Target, a VOC family protein from Robertmurraya: MRVHHYGIEVKDMEKSISFYKKALHFQIEKKVKFMEEEIVFLRLEDVRLELFLGDHVNKVSHTHICFEVPCITEVLLRCKEYDYCIVEGPYELEIGWKTAFVTGPSNETIEFLQMSLR

Starting minibinder: GSFDLALFQSALIFMARRYIRDNPGLSEEELDRAADEMLRQADSEEERRIVIEVFDMALERLRERERRRRRQ

Predicted starting complex, target first:
Amino acid sequence: MRVHHYGIEVKDMEKSISFYKKALHFQIEKKVKFMEEEIVFLRLEDVRLELFLGDHVNKVSHTHICFEVPCITEVLLRCKEYDYCIVEGPYELEIGWKTAFVTGPSNETIEFLQMSLR
Amino acid sequence: GSFDLALFQSALIFMARRYIRDNPGLSEEELDRAADEMLRQADSEEERRIVIEVFDMALERLRERERRRRRQ
Repeated sequence: MRVHHYGIEVKDMEKSISFYKKALHFQIEKKVKFMEEEIVFLRLEDVRLELFLGDHVNKVSHTHICFEVPCITEVLLRCKEYDYCIVEGPYELEIGWKTAFVTGPSNETIEFLQMSLR
Repeated sequence: GSFDLALFQSALIFMARRYIRDNPGLSEEELDRAADEMLRQADSEEERRIVIEVFDMALERLRERERRRRRQ
């Protein structure tokens, strides 16, 4: 298991991009619009960040870590042994990548990603 | 290297599930328009396939929510 990326909820996209670029030397890898919200992907060597704006309804941050795992089903089975762990997914697309989201014991969001063997 | 397609897929799934959860009035027409817009911006055939699959999943989740509302 290893970290694949970090999802970071931001309040001001322009200020956040400037900070990560200028202070931490990240580069913009891609920008994508989902609905009317921007997702910005930053990269520094093997460190991947995805920045997205926070919602206006919830005070809880959606910042999360995504772990790459060899077998998502085994991980989710272990997570389901805990009553606080809400499991969403796995989301299985035709391309073969699988992703799931779980809630940790402190209401933290954790993502798991299983990449294809291709 | 090139942009990580698994990261692209992961991010779109994350945003779709959050958006549906946070927008109870979201319509299928709005999702269809968003899918069309995103397809126009896709940089590759692989990205287009990911967009199509994620939005198909989003539509099914929206339809499930509507079915639950009608049952209650």

All structures and binding outcomes here are computed predictions, not measurements.

## Design 1

What do the binder swaps F14Y and D22N do to the starting design?

Result: The pair scores about level with the start, which remains the current lead. Y14 keeps the old ring's contacts with target F52, H64 and F101 and adds a hydrogen bond to target E9. N22 gains one to target D55, but binder Q9 loses hold of target W97, perhaps offsetting these gains.

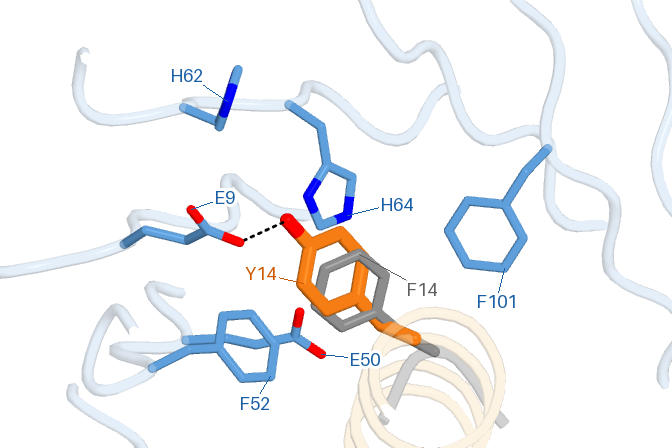
F14Y near target E9, F52, H64 and F101, with the old side chain gray, the new one orange and target residues blue. Only one of the repeated predictions is pictured each time, with dashes for its possible hydrogen bonds; the discussion ignores those that don't recur across predictions.

## Design 2

How do Q9M and E30D fare?

Result: The calculation shows no real preference, so neither is kept. In the first helix, M9 trades glutamine's hydrogen bond to the target W97 backbone for contact with target T99. Position 30 only grazes target M35 either way.

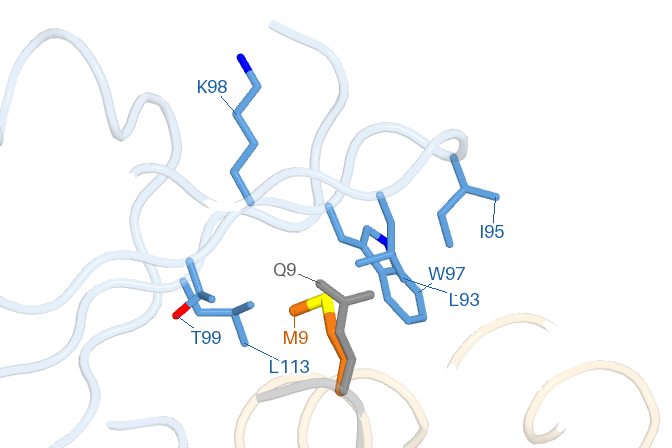
Q9M with target L93, W97 and T99.

## Design 3

What happens with Q9F and S10T?

Result: This design scores above the start and becomes the current lead. F9 gives up the backbone hydrogen bond but spreads across target L93, W97, K98, T99 and L113. T10 replaces serine's hydrogen bond to target E111 with packing against target H5, E111 and L113. Fuller coverage of this largely nonpolar patch probably helps, though neither swap is tested alone.

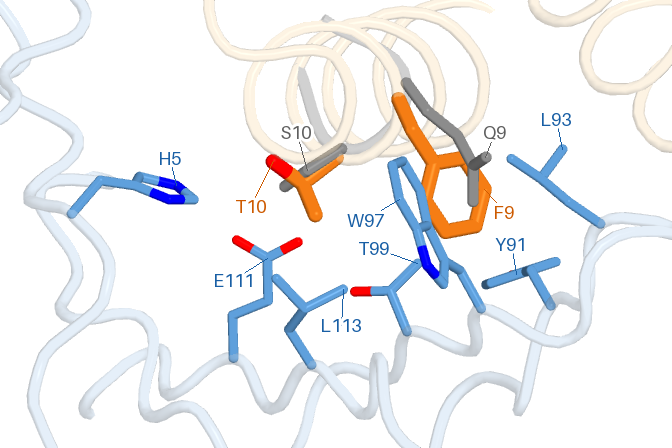
Q9F and S10T with target H5, L93, W97, E111 and L113.

## Design 4

How does the current lead respond to F3W and T10M?

Result: The calculation strongly disfavors the pair. In the opening loop, F3 rests against target K30 and F41, whereas W3 leaves them and hardly meets the target. M10 reaches target H4 but loses target E111, and binder D4 loses its salt bridge to target R48. The larger side chains may dislodge this end of the binder.

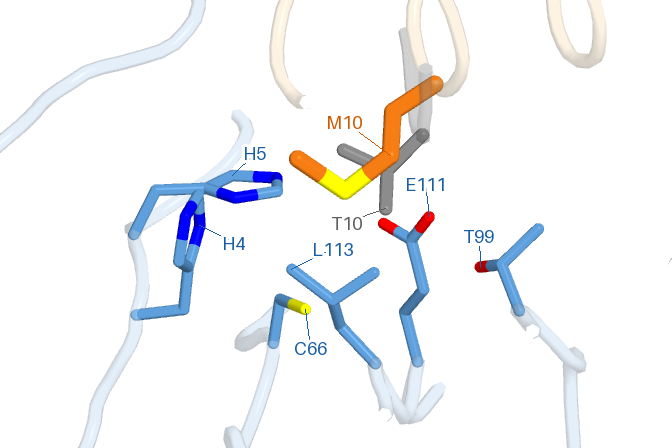
T10M with target H4, H5, E111 and L113.

## Design 5

Where do I13E and R21N leave the design?

Result: It scores below the current lead. E13 touches target Y91 and T99 as isoleucine does, but puts a charge on a surface that likely prefers a nonpolar partner. Position 21 makes only glancing contact before and after.

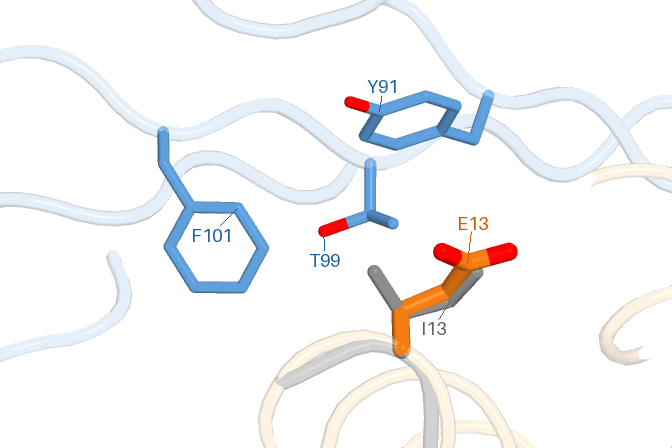
I13E with target Y91, T99 and F101.

## Design 6

What comes of L7F and E47V?

Result: They are disfavored by the calculation. F7 keeps leucine's contacts and extends to target L49 and E50, but V47, in the third helix, forfeits a salt bridge to target K30. That loss, or crowding by the ring, may outweigh the extra contact.

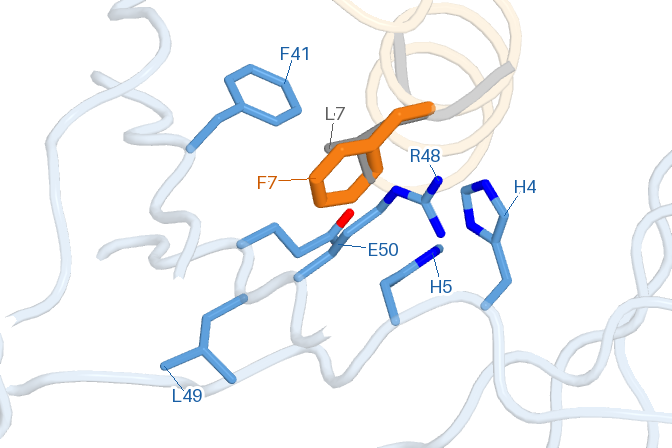
L7F with target H5, F41, R48, L49 and E50.

## Design 7

What is the effect of M15Q and R61I?

Result: The calculation favors this design, making it the current lead. Q15 stays against target F34 and I39, touches target F52 and hydrogen-bonds to target E50, so its amide plausibly suits a spot where nonpolar and acidic groups meet. I61 replaces arginine's hydrogen bond to target Y91 with nonpolar contact. Binder R21 also gains a salt bridge to target E88. The credit cannot be divided between the swaps.

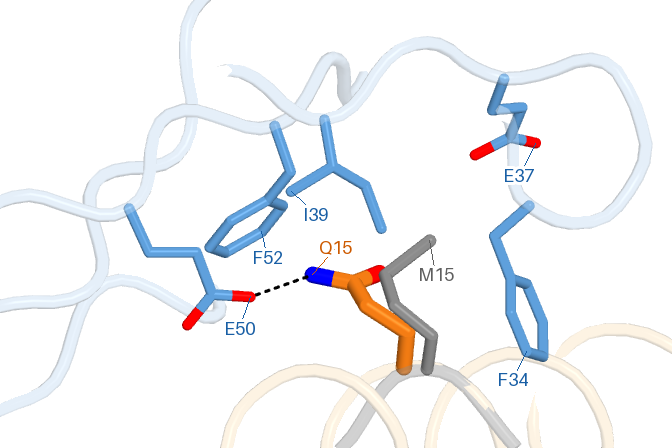
M15Q with target F34, I39, E50 and F52.

## Design 8

How do M38N and E53A compare with the current lead?

Result: Together they score below it. In the second helix, N38 gives up methionine's close contact with target F34. A53 is too short to keep glutamate's packing against target L93 and E94, or its hydrogen bond to the latter's backbone. Either loss could explain the drop.

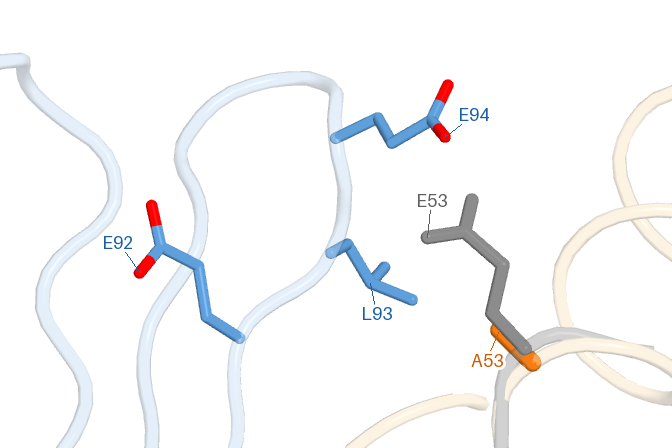
E53A with target E92, L93 and E94.

## Design 9

What about R21G and E53V?

Result: This combination is disfavored. G21 cannot form the salt bridge to target E88, and glycine tends to destabilize helices. V53 retains target L93 but loses the backbone hydrogen bond to target E94, which may count against it too.

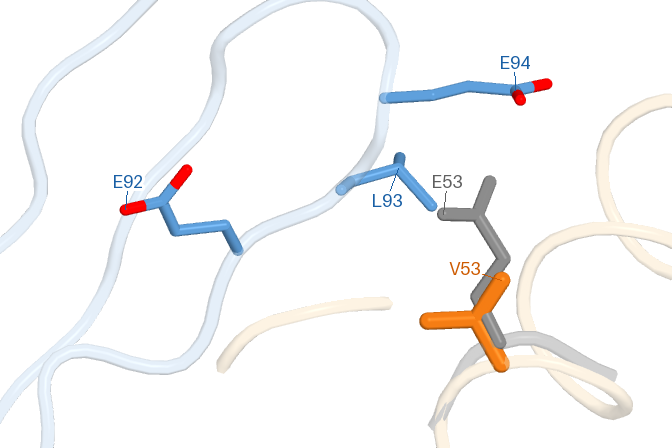
E53V with target E92, L93 and E94.

## Design 10

What do A16S and Y19K bring?

Result: The design scores above the current lead and takes its place. K19 preserves tyrosine's contacts with target F34 and M35 while adding a salt bridge to target E37. S16 touches target F34 less than alanine does. The new charge pairing is the likelier benefit, though the swaps are not separated.

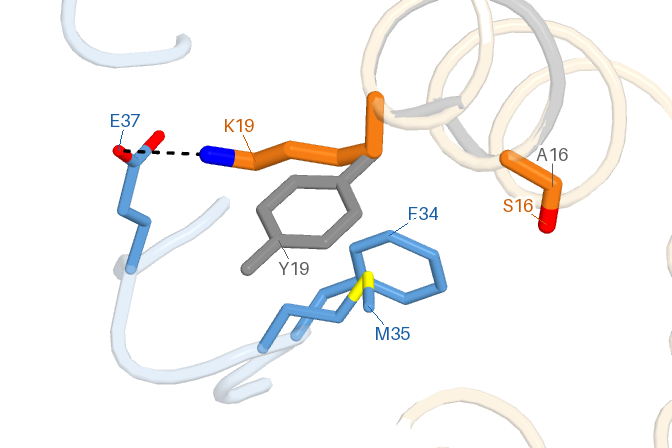
Y19K and A16S with target F34, M35 and E37.

## Design 11

How does the calculation judge binder swaps E37D and E53Q?

Result: They score about even with the current lead and are not kept. Q53 preserves glutamate's packing and backbone hydrogen bond while removing a negative charge beside target E94. Binder D37, however, leaves target K33 and sits near the acidic target E36. The effects may cancel, or both may be small.

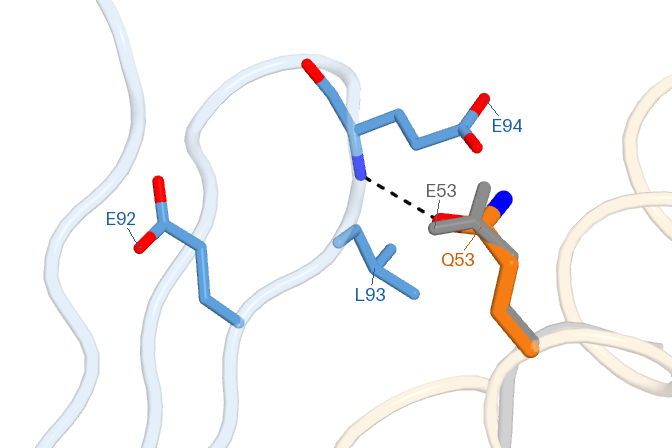
E53Q with target E92, L93 and E94.

## Design 12

What if E53Q is paired with M57L?

Result: The outcome is essentially unchanged, and the current lead stays. Q53 again holds target L93 and E94. L57 keeps target Y91 but loses methionine's reach to target E92 and L93. With Design 11, this suggests that length and hydrogen bonding matter more than charge at position 53.

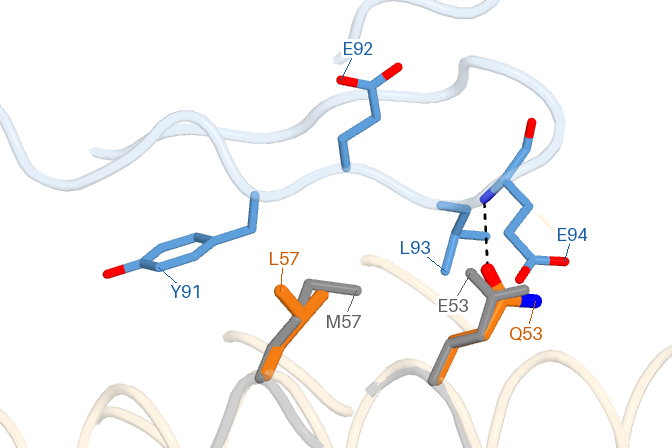
E53Q and M57L with target Y91, E92, L93 and E94.

## Design 13

What follows from A6L and R18G?

Result: The design scores far below the current lead. L6 adds target L113 to alanine's contacts with target W97 and M115. G18 loses arginine's salt bridge to target E37 and its packing against target F52 and H62. Removing that anchor and placing glycine within the main binding helix is the likelier cause.

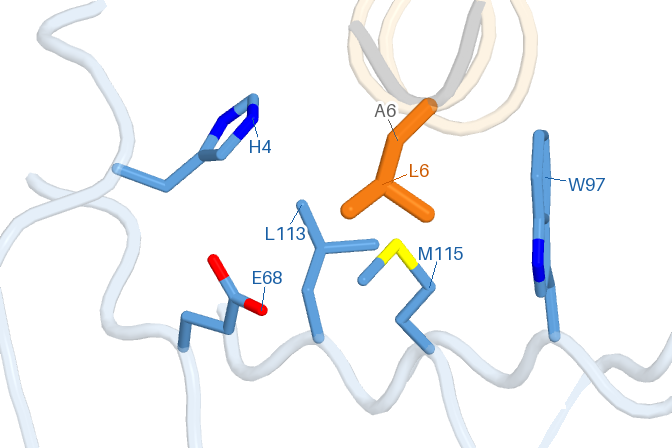
A6L with target W97, L113 and M115.

## Design 14

How do F3M and L12I perform?

Result: The calculation prefers the current lead. M3 meets target K30 and F41 just as phenylalanine does, while I12 largely loses leucine's contact with target F34. These modest contact changes do not clearly explain the drop.

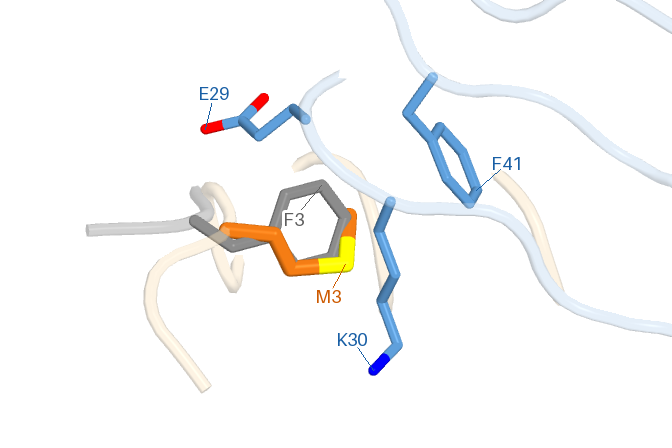
F3M with target E29, K30 and F41.

## Design 15

What changes with L12M and R17N?

Result: The pair scores below the current lead. M12 leaves target F34 and only brushes target V32 and I39. N17 hydrogen-bonds to target Y91 but surrenders arginine's salt bridge to target E88 and contact with target F101, probably a poor exchange.

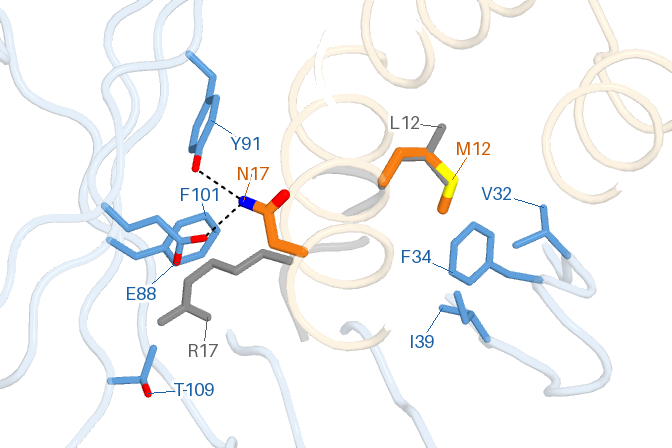
R17N and L12M with target F34, E88, Y91 and F101.

## Design 16

How do F9E and M57Y affect the current lead?

Result: They are heavily disfavored. E9 abandons target W97, K98, T99 and L113, bonding instead to the target E94 backbone. Y57 keeps target Y91 and bonds to the target E92 backbone, but loses target L93. Replacing a broadly packed ring with a charge probably does most of the harm.

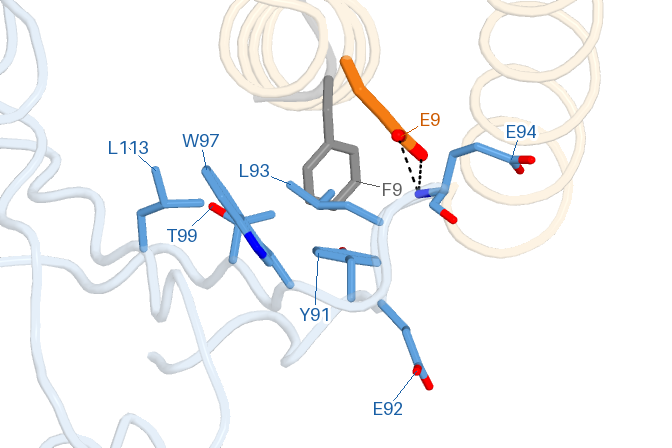
F9E with target L93, E94, W97, T99 and L113.

## What the predictions favor

Design 10 is the best overall, scoring far above the start with a confidently predicted interface. It carries Q9F, S10T, M15Q, A16S, Y19K and R61I.

Final sequence: GSFDLALFFTALIFQSRRKIRDNPGLSEEELDRAADEMLRQADSEEERRIVIEVFDMALEILRERERRRRRQ

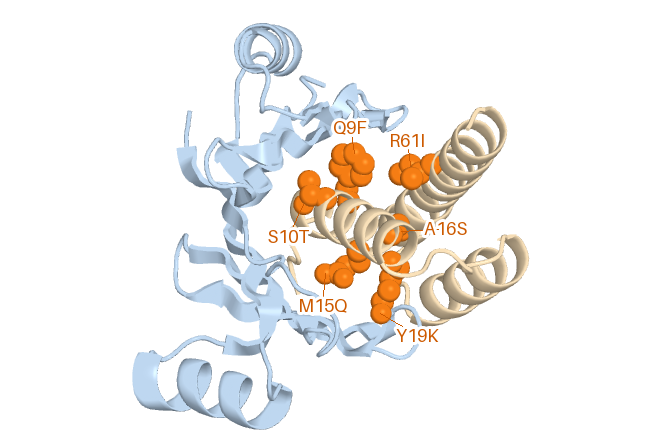
The final complex, with the target pale blue, the binder pale orange and side chains that differ from the start as orange spheres.

Because the swaps come in pairs, preferences at single positions are inferences. The binder's first helix carries most of the modelled interface, and the predictions favor nonpolar coverage along it: an aromatic ring at 9 against target L93, W97 and L113, a compact residue at 10, isoleucine at 13 by target Y91, and a ring at 14 by target F52 and F101. Binder L12 and M38 cover target F34, while binder F3 and L7 meet target F41.

Around this core, the predictions favor matched polar partners: binder Q15 for target E50, binder R17 and R21 for target E88, binder R18 and K19 for target E37, and binder E47 for target K30. Position 53 suits glutamate or glutamine, both able to reach the target E94 backbone.

They disfavor designs with acidic residues at 9 or 13, added bulk at 3 and 10 together, short side chains at 53, or swaps that sacrifice the salt bridges, particularly glycine at 18.